Designing a minibinder against the ArsR2 repressor

The binder covers a patch of the putative arsenical resistance operon repressor ArsR2 from Halalkalicoccus, a surface built from helices, loops and short stretches of strand. Acidic side chains sit there among small, greasy and aromatic ones. The structures and binding outcomes described here are all computed, and none has been measured.

Target sequence: MNGTNRLQENAGSTTGEEGACCTPARRPDATAVETDVRLLSTLANETRYEALLVLADSEEELCACEIEGALPVSQSAISQALSALYAAGLVERRKDGRWRYYRTSERARTLLATLDAVREDRR

Starting binder, 86 residues in three helices: MSELERAIREMLREARELGRIIRENADMPGADEAMAEYLRLISVLYRALRTESRDIEAAQRDYREAKEIKREVEALVREIRRRRRR

Modelled complex:
């Protein structure tokens, strides 16, 4: 009968736990989790991440050929990396004649800035 | 930013302008050769950037090599423009 202590049930004082009852907690639904995992998995590849960094370092959009020159990997590896980055919404592309140009998306710039912010040296 | 890194990045900007001209004239005789030399220039410049913090002397050698390649790209671009002018 007393096992349901009112304090435990309300999780009160809080505002820690009781205050949370007044403002609903936000968390992503299952679709957003799947999307986020896919996005992070795309970045968890050295060639894709380095290609993204080359683009982010540039003040101008770059053609695929310039990215191929910038990295010591095969042309097909760069093509696959750019396709994966595009599919994940991390780069934008446009075609001008026979040339494709790439730039970072706003999503990518936000993620890169966050990584810069959380990167720490042990000191 | 080091003086060498600044110089490499300035040459990258100059090289990209040459690349733009080559792409705009991709239909001309000599454009394929100019593009190949341009891509070699880009590759050497990015190698210099990757190397600069670890081995500044190797990066300086790469920078000097890039200067020579850039002169060749410039000569190829001038010839393309000359032929297009008639």
């Amino acid at each position: 009968m007393n096992g349901t202590n009112r304090l435990q049930e309300n999780a009160g004082s809080t505002t820690g736990e009781e205050g949370a009852c007044c403002t609903p907690a936000r968390r992503p639904d299952a679709t957003a989790v799947e999307t986020d995992v896919r996005l992070l998995s795309t970045l968890a590849n050295e060639t894709r991440y380095e290609a993204l960094l080359v683009l982010a370092d540039s003040e101008e959009e770059l053609c695929a050929c310039e990215i191929e020159g910038a990295l010591p990997v095969s042309q097909s590896a760069i093509s696959q990396a750019l396709s994966a980055l595009y599919a994940a919404g991390l780069v934008e592309r446009r075609k001008d004649g026979r040339w494709r140009y790439y730039r970072t998306s706003e999503r990518a710039r936000t993620l890169l800035a966050t990584l810069d912010a959380v990167r720490e040296d042990r000191r | 930013m080091s003086e060498l890194e600044r110089a490499i990045r300035e040459m990258l900007r100059e090289a990209r302008e040459l690349g733009r001209i080559i792409r705009e004239n991709a239909d001309m005789p000599g454009a394929d050769e100019a593009m190949a030399e341009y891509l070699r220039l880009i590759s050497v410049l990015y190698r210099a950037l990757r190397t600069e913090s670890r081995d500044i002397e190797a990066a300086q050698r790469d920078y000097r090599e890039a200067k020579e390649i850039k002169r060749e790209v410039e000569a190829l671009v001038r010839e393309i423009r000359r032929r297009r002018r008639r």

At the start, the binder's first helix presents R9, R16 and R23 to the target, and its second presents M35, Y38, L39, I42, Y46 and R50. Each mutant is built on the reference, meaning the best design so far, and compared with it. Every swap is in the binder.

Is this binder improved by Q60E? Q60 lies in the third helix and makes no lasting contact with the target.

Prediction: It appears not; binding is about the same. E60 does not engage the target either, so the added charge probably sits too far away to matter. The starting design remains the reference.

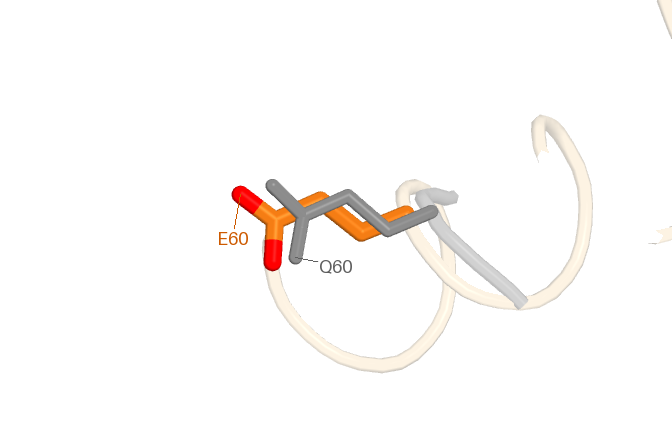
The Q60E swap, with no target residue near enough to draw; in close-ups the old side chain is gray, the new one orange and target residues blue. These views use one predicted model apiece and draw its polar contacts as dashes; a bond that most other predictions lack is treated as absent in the text.

Does M35N raise binding? M35, in the second helix, rests against the target's W99.

Prediction: It does. N35 has no stable contact of its own, but the interface shifts around the target's E66. The binder's R16 gains a salt bridge to it, and R16 and I42 both lie against it. Meanwhile R23 loses its bridge to E66, Y38 draws back from it, and R50 leaves the target's P72. Removing the long methionine may let the helices settle differently, though the contacts give no clear explanation. M35N joins the reference.

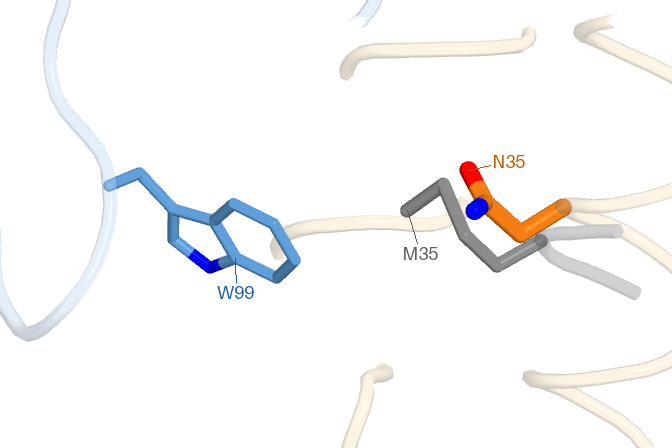
The M35N swap beside the target's W99.

Does the R23Y mutant represent an improvement? R23, in the first helix, lies across the target's C63, C65, W99 and Y101 and hydrogen-bonds to Y101.

Prediction: No, a large regression, with no reliable placement of the binder on the target. Tyrosine might seem suited to aromatic neighbors, but a rigid ring probably cannot follow arginine's flexible path, and it brings no positive charge to the area near the target's E66. R23 stays.

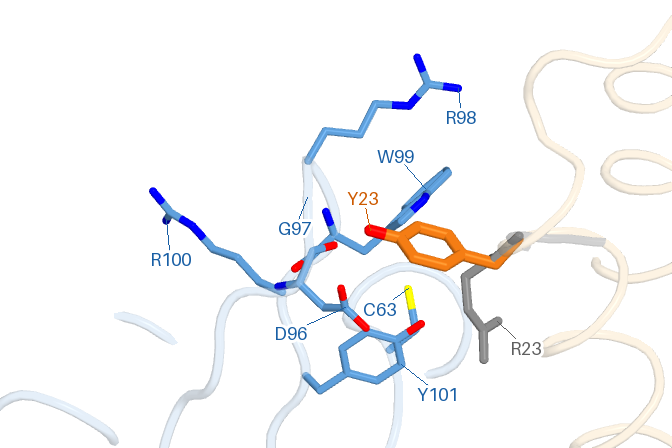
R23Y laid onto the reference pose, with target residues including C63, W99 and Y101.

What is the expected binding outcome of R9Y? R9, in the first helix, forms a salt bridge with the target's D57.

Prediction: Probably diminished binding. Y9 still reaches D57, leaning against it and forming a hydrogen bond, but a neutral hydroxyl is likely a poorer partner for a carboxylate than arginine's charged tip. The swap is dropped.

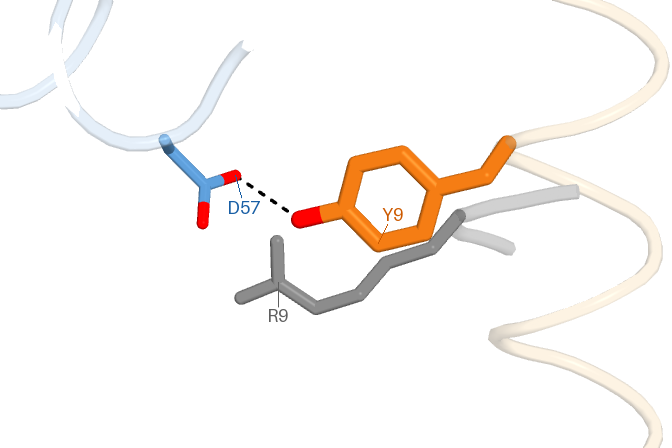
The R9Y swap and the target's D57.

Is this binder improved by R9N together with R23D? R9 pairs with the target's D57, while R23 spans its C63, C65, W99 and Y101.

Prediction: It appears not; binding worsens sharply, and no trustworthy complex emerges. Both side chains become shorter and lose their positive charge, and D23 brings a negative one toward an acidic surface. Either swap could be responsible, and neither is kept.

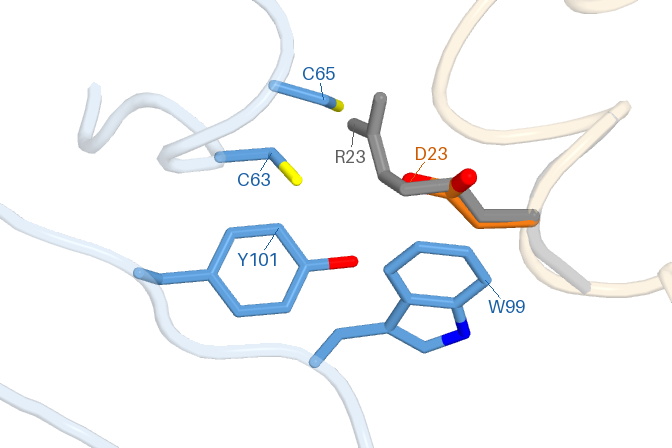
R23D from the double mutant, laid onto the reference pose near the target's C63, C65, W99 and Y101.

Does I42R raise binding? I42, in the second helix, sits against the target's E66, G69 and A70.

Prediction: It doesn't; it lowers it greatly, leaving the binder's position uncertain. An arginine could in principle pair with E66. However, glycine and alanine let a neighboring helix come very close, and a long, charged side chain probably has no room there. I42 is retained.

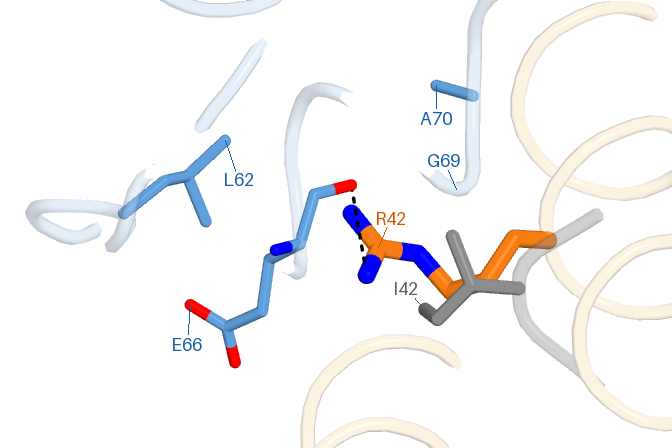
The I42R swap among the target's L62, E66, G69 and A70.

Does the mutant combining R23F and I42V represent an improvement? R23 covers the target's patch around C63 and W99, and I42 meets its E66, G69 and A70.

Prediction: No, a large regression, without a dependable binding arrangement. Valine only trims the isoleucine, whereas phenylalanine resembles the tyrosine already tried at 23. That makes R23F the likelier cause, although this mutant cannot separate the two. Both are discarded.

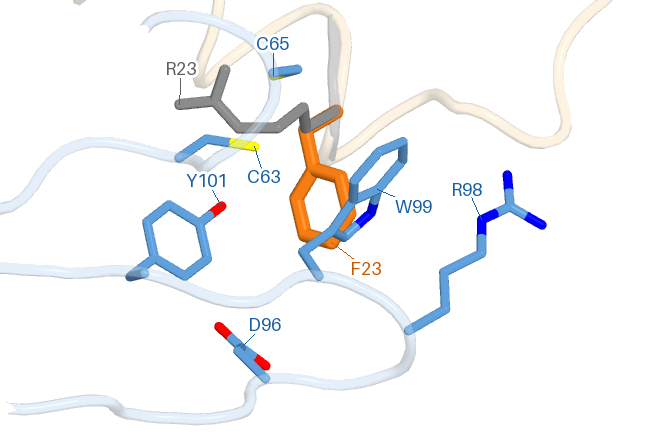
R23F from the double mutant, laid onto the reference pose with target residues including C63, C65, W99 and Y101.

What is the expected binding outcome of R9H? The swap replaces the arginine that bridges to the target's D57.

Prediction: Probably diminished binding. H9 only grazes D57. Histidine is shorter than arginine and mostly uncharged at neutral pH, so it likely lacks both the reach and the attraction. The reference keeps R9.

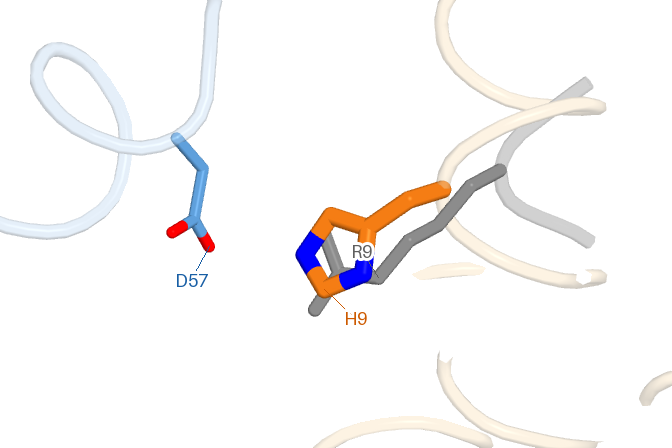
The R9H swap and the target's D57.

Is this binder improved by R9H plus R23I? These replace the partner of the target's D57 and the side chain that hydrogen-bonds to its Y101.

Prediction: It appears not; binding worsens greatly, and the binder finds no convincing position. R9H alone costs less, which suggests that R23I adds damage of its own. A short, branched isoleucine probably cannot span the surface that arginine covers. The pair is set aside.

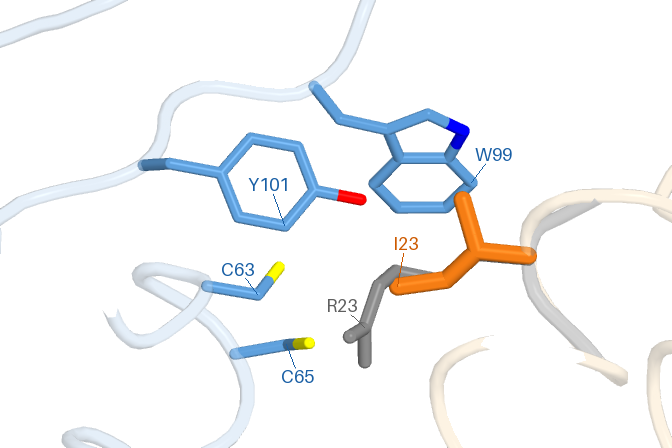
R23I from the double mutant, laid onto the reference pose near the target's C63, C65, W99 and Y101.

Does R16K raise binding? R16, in the first helix, lies against the target's L62 and E66 and forms a salt bridge with E66.

Prediction: It doesn't; it lowers it. K16 stays on L62 and hydrogen-bonds to the target's S58 but gives up E66, which the binder's R23 and Y38 engage instead. Positive charge alone seems insufficient at 16, perhaps because slender lysine covers less surface than arginine with its broad, flat end. The swap is not kept.

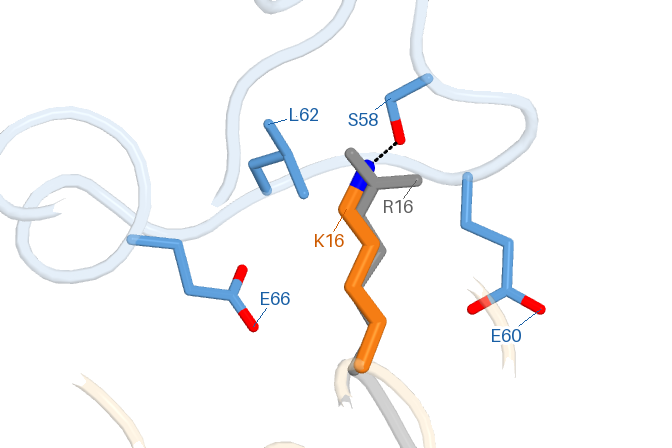
The R16K swap with the target's S58, E60, L62 and E66.

Does the I42S mutant represent an improvement? I42 fills the space against the target's E66, G69 and A70.

Prediction: No, a regression. S42 holds no lasting contact. The binder's R16 also eases away from E66, while R23 bridges to it and Y38 moves against it. Small, polar serine probably leaves a gap, so together with I42R this points to a need for a nonpolar side chain of moderate size. The reference is unchanged.

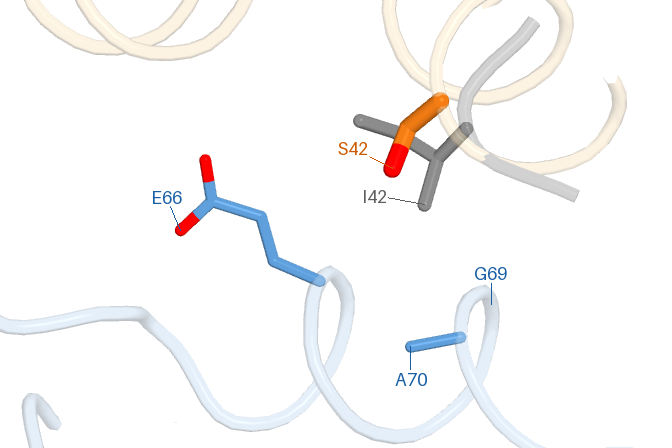
The I42S swap facing the target's E66, G69 and A70.

What is the expected binding outcome of R9D? R9 supplies the positive half of the salt bridge with the target's D57.

Prediction: Probably much diminished binding, as no reliable complex is found. An aspartate facing another aspartate likely turns attraction into repulsion. R9D is dropped.

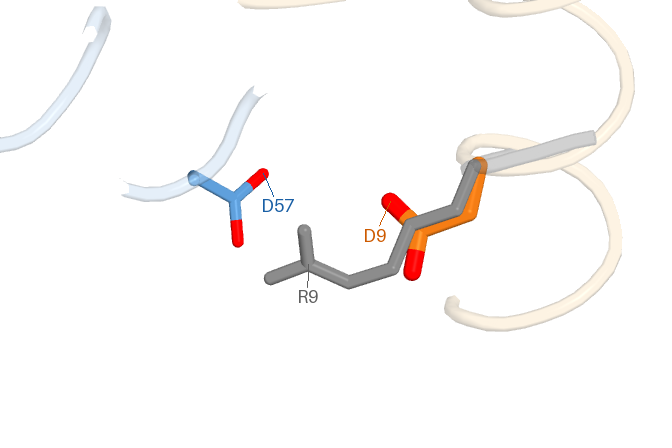
The R9D swap and the target's D57.

Is this binder improved by R9L? Again the arginine being replaced is the one paired with the target's D57.

Prediction: It appears not; binding worsens severely, with no well-defined placement. Leucine suits a helix but offers a carboxylate neither charge nor a hydrogen bond. Tyrosine and histidine can at least donate hydrogen bonds, which may be why they cost less. R9 stays.

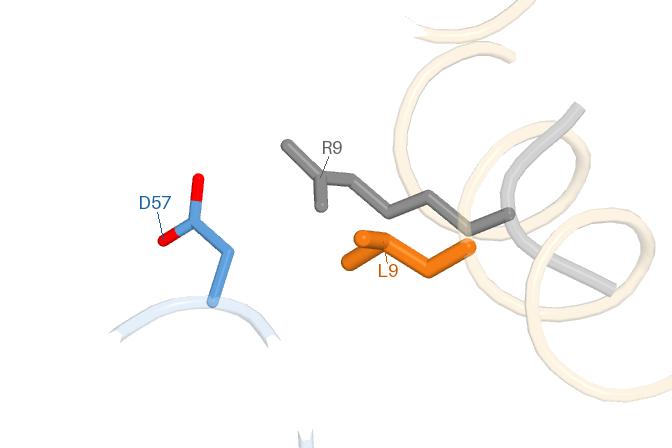
The R9L swap and the target's D57.

Does Y38Q raise binding? Y38, in the second helix, only brushes the target's E66 in the reference.

Prediction: It does, by a large margin. Q38 hydrogen-bonds to E66. The binder's R23 now lies against E66 and forms a salt bridge with it, giving up its hydrogen bond to the target's Y101. L39 also closes on E66, while R16 lets go of it. A slimmer, flexible amide probably meets the carboxylate better than the bulky ring does and leaves room for its neighbors. Y38Q is carried forward.

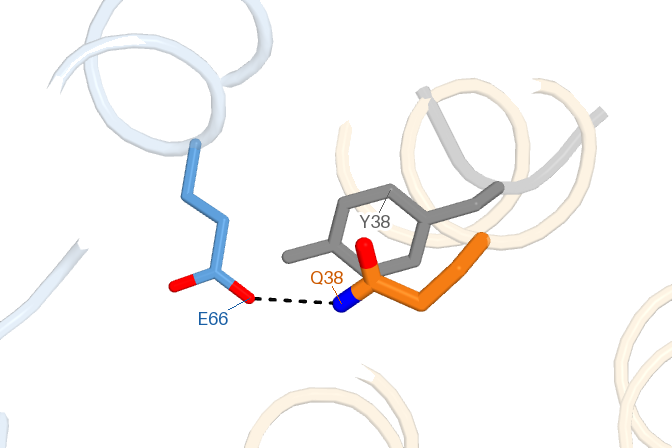
The Y38Q swap and the target's E66.

Does the mutant combining R16F and I80V represent an improvement? R16 now rests on the target's S58 and L62 without a salt bridge, and I80, in the third helix, has no regular contact with the target.

Prediction: Yes, an improvement. F16 lies against the target's D57 as well as S58 and L62, and the binder's Y46 gains a hydrogen bond to D57. V80 stays out of the interface. With E66 served by other residues, a broad nonpolar ring plausibly suits the surface around L62, but neither swap is tested alone, so the credit cannot be assigned. Both enter the reference.

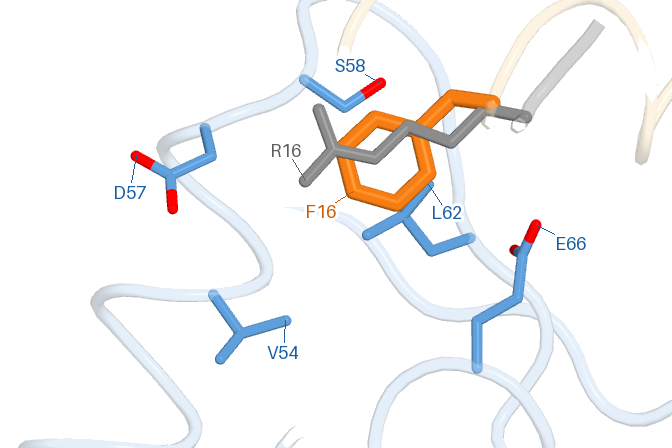
R16F from the double mutant, with the target's V54, D57, S58, L62 and E66.

What is the expected binding outcome of R50L? R50, in the second helix, hydrogen-bonds to the backbone of the target's A70 and rests on its P72.

Prediction: Probably diminished binding. L50 keeps no steady hold on the target, and the binder's F16 loses touch with D57. Leucine cannot donate a hydrogen bond from its side chain and is likely too short to reach the proline. R50 is retained.

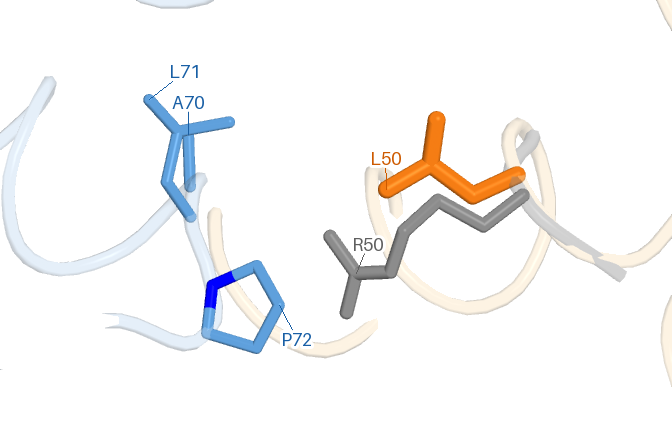
The R50L swap beside the target's A70, L71 and P72.

The best design overall carries R16F, M35N, Y38Q and I80V. It is predicted to bind far better than the starting design, and its interface is modelled with confidence.

Final binder: MSELERAIREMLREAFELGRIIRENADMPGADEANAEQLRLISVLYRALRTESRDIEAAQRDYREAKEIKREVEALVREVRRRRRR

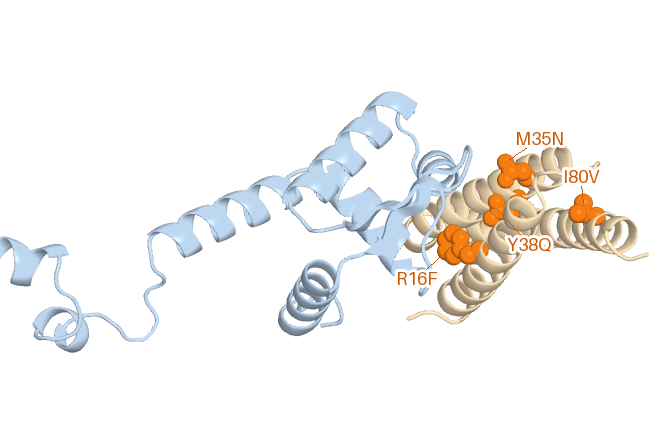
The whole final complex, with the target pale blue, the binder pale orange and the side chains that differ from the start as orange spheres.

Against this target, the predictions favor long, positively charged side chains at binder positions 9 and 23, where arginines pair with the target's D57 and E66. R23 also stretches over the target's C63, C65 and W99. They favor glutamine at 38 as a hydrogen-bond donor to E66, isoleucine at 42 against the target's A70, and arginine at 50 to reach the A70 backbone and P72. Asparagine is preferred to methionine at 35, for reasons that remain unclear. Phenylalanine appears to suit 16, over the target's L62, though it is seen only alongside I80V.

Other binder residues support the modelled interface but are never varied: A26 on the target's W99, D32 paired with R98, L39 on C65 and E66, S43 bonded to the G69 backbone, and Y46 against V54, A70 and D57.

The predictions argue against giving up the arginines at 9, 23 or 50, and especially against an acidic or purely greasy residue at 9 or an aromatic ring at 23. They also disfavor lysine at 16, bulky tyrosine at 38, and either a long charged or a small polar side chain at 42.